Side-chain swaps in a nanobody against a PilZ domain-containing protein

The target is a PilZ domain-containing protein from a Verrucomicrobiota bacterium: MKRPNYFTGQLLSADDFTAEQDYHRGKQRRHNLLYHGFGVVQGLKVSTVNENRGSTVVVEPGFAIDSAGNEIQLCTRVEFHLPKSLTAIQVGIRFSERFCEPAPIVSDATALVSQPSRVQEGCEVLLGAVSVPQGSRAKHQGRGASVNILPLAHLVRTGCAWHVNRKFKAPHAH

The starting nanobody, numbered sequentially along its chain, is: QVQLVESGGGLVQAGGSLRLSCAASGSIGSALTVGWYRQAPGKQRELVAAIIAGIRTEYADSVKGRFTLSRDNAKNTVYLQMNSLKPEDTAVYYCNVNLFFEYWGQGTQVTVSS

All structures and outcomes here are computed, not measured, and come from assessing the interface of each predicted complex.

What do Phe101Tyr and Glu102Asn do in the binder's CDR3 loop? Together they are predicted to be highly deleterious. In the starting design, Phe101 rests against target Lys139 and Gln141, while Glu102 hydrogen-bonds to target His140, Ser146 and the Val147 backbone. The candidate has no reliable placement. A shorter, uncharged asparagine may miss those partners, though tyrosine's added hydroxyl could also matter. The starting design remains the parent, on which further swaps are made.

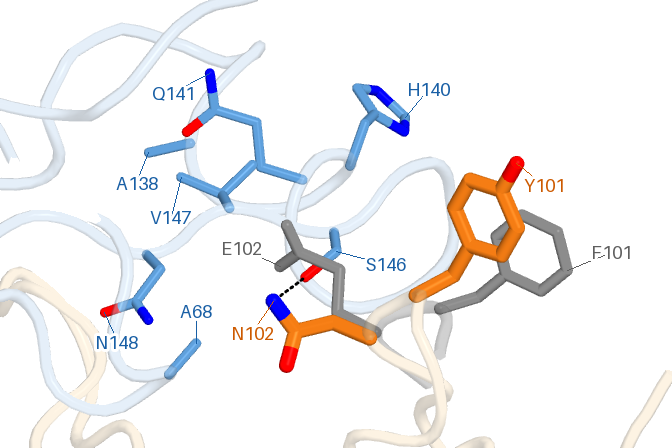
Phe101Tyr and Glu102Asn near target His140, Gln141 and Ser146, with old side chains gray, new ones orange and target residues blue. Dashes in these pictures mark polar contacts in a single prediction; the text counts only contacts that most of the models share.

How does Ile52Val in CDR2 fare? This candidate is expected to be a much weaker binder and is dropped. Binder Ile52 lies against target Leu33 and Phe38, and with valine the complex becomes uncertain. Valine is also branched and nonpolar but has one carbon fewer, which suggests that this hydrophobic patch needs isoleucine's reach.

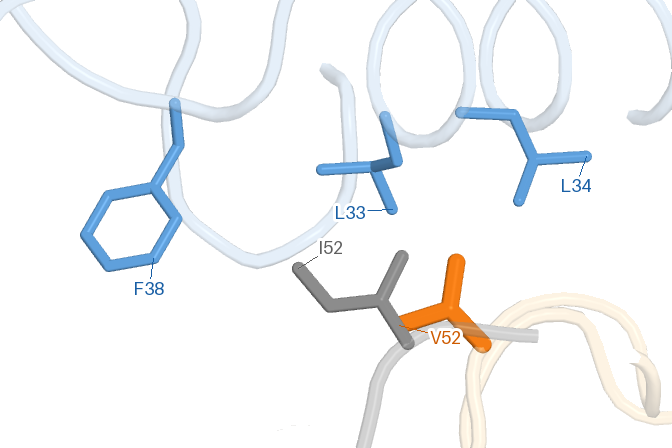
Ile52Val beside target Leu33, Leu34 and Phe38.

What follows from Leu32Val and Thr33Asn in CDR1? The pair is predicted to be severely damaging, so the parent stays. Binder Leu32 sits against Arg29 and Arg30 on a target helix, while Thr33 only grazes target Leu33, Ser67 and Ala68. No dependable pose emerges. Valine may fall short of the arginines' carbon stems, or asparagine may fit poorly next door.

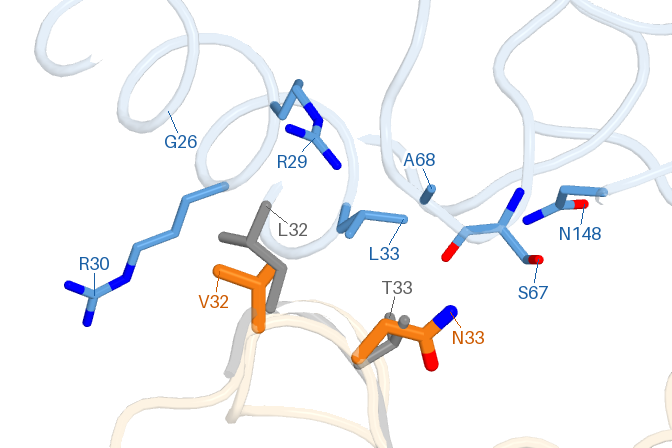
Leu32Val and Thr33Asn overlaid on the parent's pose, near target Arg29, Arg30 and Ser67.

What about Phe100Ile with Tyr103Phe in CDR3? These swaps are predicted to be highly beneficial, and the candidate becomes the parent. Like the phenylalanine before it, Ile100 lies against target Asp22 and hydrogen-bonds through its backbone to target Arg29, but it gives up the packing with target Gln141. Tyr103 rested on target Arg137, which Phe103 only brushes. A compact aliphatic side chain may sit more easily beside the helix, but these contacts do not explain so large a gain, and neither swap is tested alone.

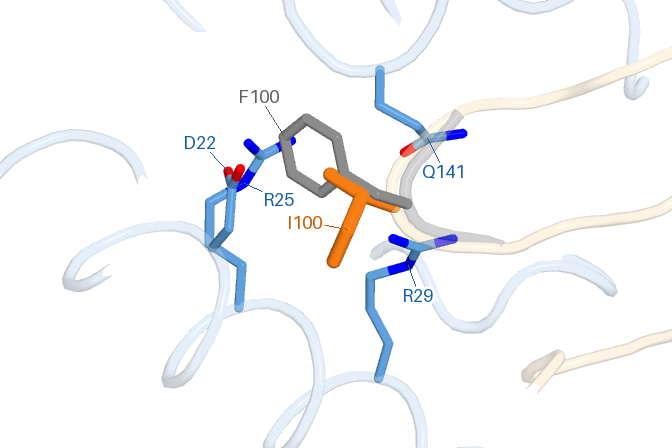
Phe100Ile among target Asp22, Arg25, Arg29 and Gln141.

How does this parent respond to Ala53Arg in CDR2 and Asn98Asp in CDR3? Far weaker binding is expected, and neither swap is kept. Ala53 touches target Leu34 and Asn98 touches target Ala68, whereas the candidate cannot be placed with confidence. Both swaps put a charge beside a nonpolar residue, and arginine adds considerable bulk, so either could be responsible.

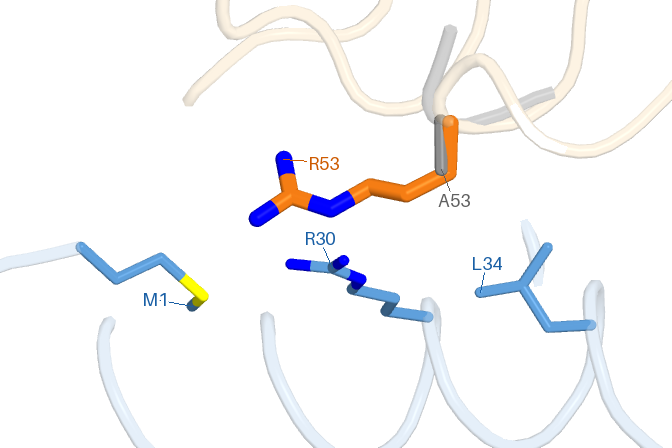
Ala53Arg overlaid on the parent's pose, near target Met1, Arg30 and Leu34.

What is the effect of Ile55Leu and Arg56Lys in CDR2? It is predicted to be strongly deleterious, leaving the parent unchanged. Ile55 leans on target Leu34, and Arg56 hydrogen-bonds to the backbone of target Leu33 and Leu34. The new arrangement is unresolved. Lysine keeps the charge but lacks arginine's broad array of hydrogen-bond donors, while leucine branches at a different carbon, so exact shape may matter here.

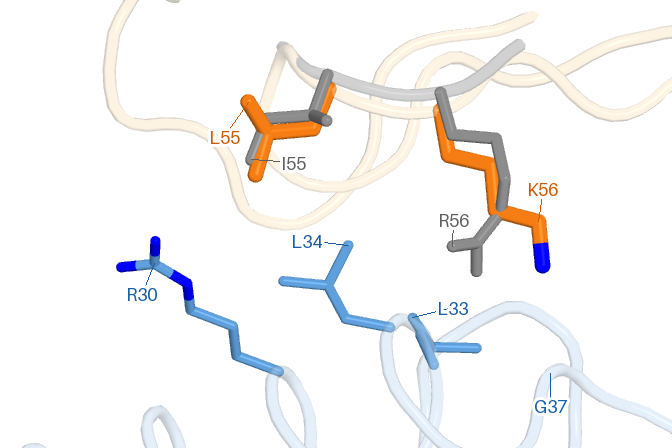
Ile55Leu and Arg56Lys beside target Leu33, Leu34 and Gly37.

What happens with Thr33Glu in CDR1 and Arg56Glu in CDR2? A much weaker binder is expected, and it is set aside. In the parent, Thr33 skims target Leu33 and Ser67 while Arg56 bonds to the target backbone, but the candidate finds no convincing pose. Glutamate cannot normally donate hydrogen bonds to backbone carbonyls, which offers one explanation, although the charge at binder position 33 may contribute.

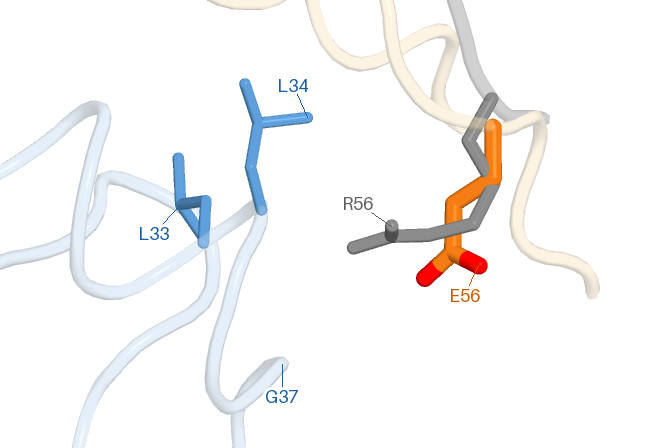
Arg56Glu overlaid on the parent's pose, near target Leu33, Leu34 and Gly37.

And Thr33Asn with Arg56Ile? This pairing is predicted to be very damaging and is discarded. Its contacts cannot be read reliably, but an isoleucine side chain cannot replace Arg56's hydrogen bonds. Lysine, glutamate and isoleucine all point to a need for arginine, yet each comes with a second swap, and Thr33Asn also appears in an earlier deleterious pair.

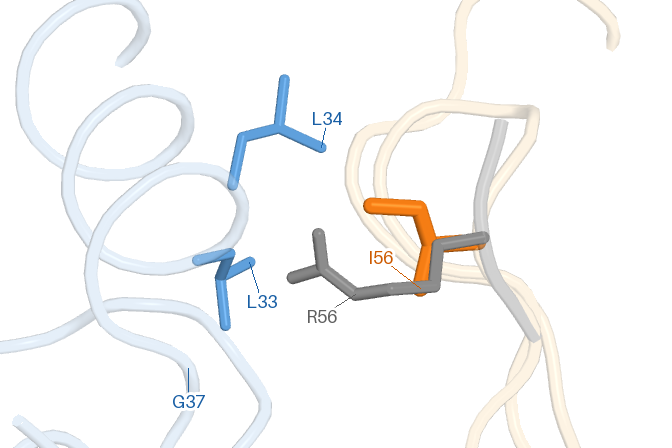
Arg56Ile overlaid on the parent's pose, beside target Leu33, Leu34 and Gly37.

How does Ile52Val behave now that the parent carries Ile100 and Phe103? Again it is predicted to be highly deleterious, and isoleucine stays. Here Ile52 nestles against target Leu33 and Leu34, and valine leaves the docking uncertain. The same result in two backgrounds strengthens the inference that the extra carbon fills useful space.

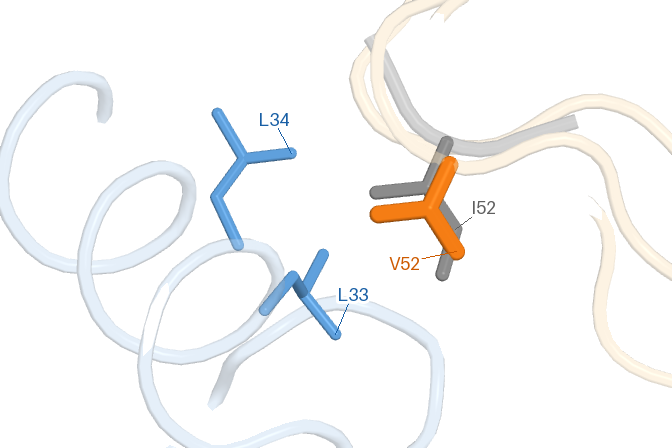
Ile52Val next to target Leu33 and Leu34.

What do Leu32Pro in CDR1 and Phe101Ile in CDR3 bring? The candidate is expected to bind far more weakly, so the parent stands. Leu32 lies along target Arg29 and Arg30, while Phe101 now only grazes target Lys139 and Gln141. No trustworthy complex results. Proline could bend the loop and shorten its reach to the helix, though a cost from Ile101 cannot be excluded.

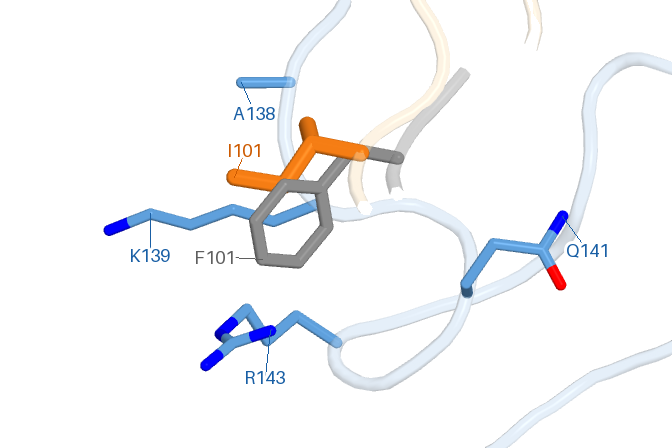
Phe101Ile overlaid on the parent's pose, near target Lys139, Gln141 and Arg143.

Where do Leu32Phe in CDR1 and Leu99Met in CDR3 lead? They are predicted to be severely damaging and are not carried forward. Both leucines face target Arg29, Leu32 closely and Leu99 only faintly, and the position of their replacements is unclear. A rigid ring might crowd the helix, or flexible methionine might unsettle CDR3.

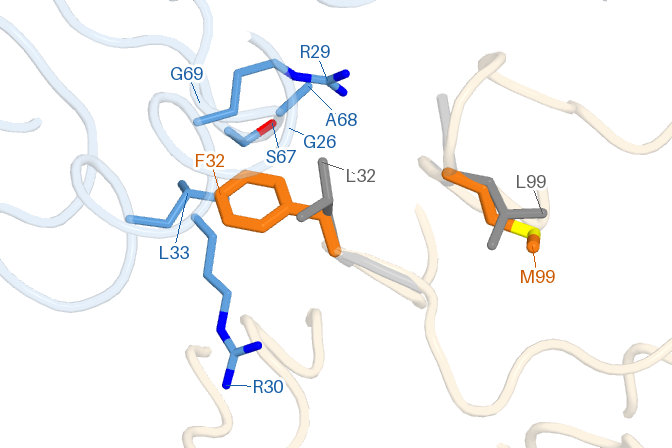
Leu32Phe and Leu99Met overlaid on the parent's pose, near target Gly26, Arg29 and Arg30.

What of Leu32Tyr in CDR1 combined with Ile52Val in CDR2? Much weaker binding is expected, and the parent is retained. The original residues cover target Arg29, Arg30, Leu33 and Leu34, while the candidate has no well-defined pose. Because Ile52Val alone is predicted to be very damaging, this says little about tyrosine.

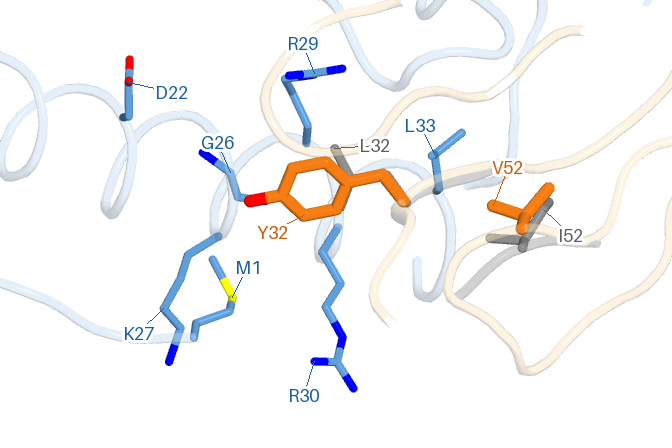
Leu32Tyr and Ile52Val overlaid on the parent's pose, near target Arg29, Arg30 and Leu33.

How do Phe101Asp and Phe103Tyr in CDR3 compare with the parent? They are predicted to be advantageous, and both pass into the new parent, restoring the original Tyr103. Phe101's light touch on target Lys139 and Gln141 gives way to Asp101 brushing target Arg143. Phe103 skimmed target Arg137, whereas Tyr103 has no consistent partner. Elsewhere, binder Thr33 gains a hydrogen bond to the backbone of target Ser67. An acid may suit this positively charged stretch of the target, but the contacts are faint and the two swaps cannot be separated.

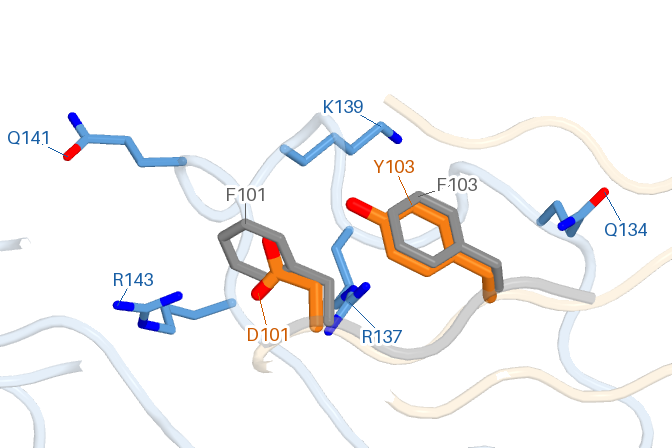
Phe101Asp and Phe103Tyr near target Arg137, Lys139, Gln141 and Arg143.

What does Leu32Ile in CDR1 do? It is predicted to be beneficial and is kept. Ile32 preserves leucine's packing against target Arg29 and Arg30 and adds target Gly26. Binder Ile52 and Arg56 also gain packing with target Leu34. In exchange, Ile52 leaves target Phe38, and the hydrogen bonds from binder Thr33 to target Ser67 and binder Tyr37 to target Asn148 disappear. Since leucine and isoleucine are isomers, the gain probably reflects a shape that fits the helix better.

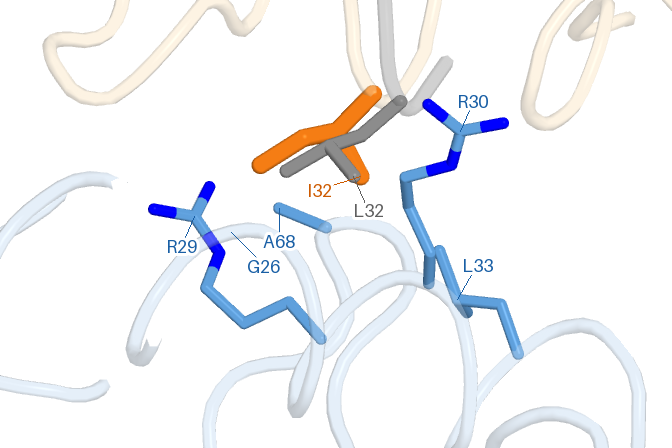
Leu32Ile beside target Gly26, Arg29 and Arg30.

What comes of Asp101Tyr and Glu102Ile in CDR3? The pair is predicted to be strongly deleterious, and the parent holds. Asp101 has no stable partner by now, but Glu102 hydrogen-bonds to target Ser146 and the Val147 backbone. The candidate lacks a credible pose, and isoleucine's side chain cannot make those bonds. Both candidates that replace Glu102 also introduce Tyr101, however, so the cause remains open.

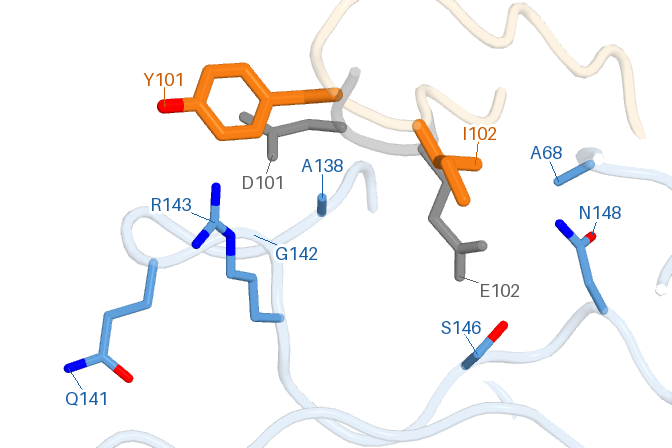
Asp101Tyr and Glu102Ile near target Arg143, Ser146 and Asn148.

The best design overall carries Leu32Ile, Phe100Ile and Phe101Asp, has a confidently modelled interface, and is expected to be a much stronger binder than the start: QVQLVESGGGLVQAGGSLRLSCAASGSIGSAITVGWYRQAPGKQRELVAAIIAGIRTEYADSVKGRFTLSRDNAKNTVYLQMNSLKPEDTAVYYCNVNLIDEYWGQGTQVTVSS

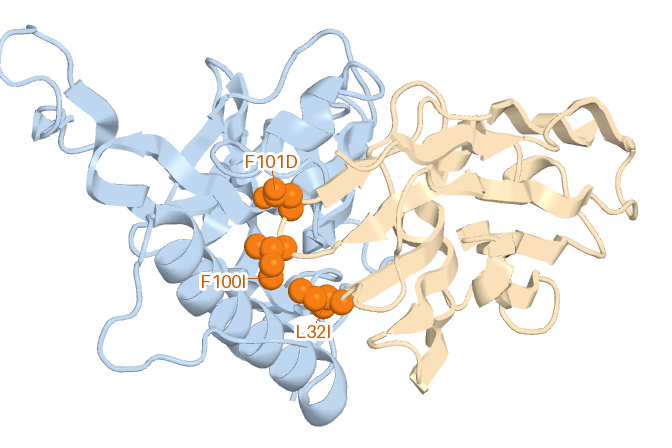
The final complex, with the target pale blue, the binder pale orange and side chains that differ from the start as orange spheres.

The predictions favor closely fitted aliphatic side chains along the target's helical surface from Asp22 to Leu34. Single swaps support isoleucine at binder positions 32 and 52. Paired swaps suggest Ile100, a small Ala53, a nonpolar Ile55, and Arg56 to bond with the target backbone. Near the target loop around Ser146, they favor keeping Glu102 for its hydrogen bonds, with aspartate at the loosely engaged position 101.

The binder's framework also carries the modelled interface, though no swap tests it. Tyr37 hydrogen-bonds to target Ser67, Gln44 bonds to target Gln90, Leu126 and Gly128, Leu47 covers target Phe38, and Arg45 and Trp104 meet target Val147.

Most clearly, the predictions argue against shortening Ile52. With less certainty, they disfavor aromatic rings or proline at binder position 32, new charges at 33, 53 or 98, and replacing Arg56 or Glu102. Even chemically similar side chains are not predicted to be interchangeable against this target.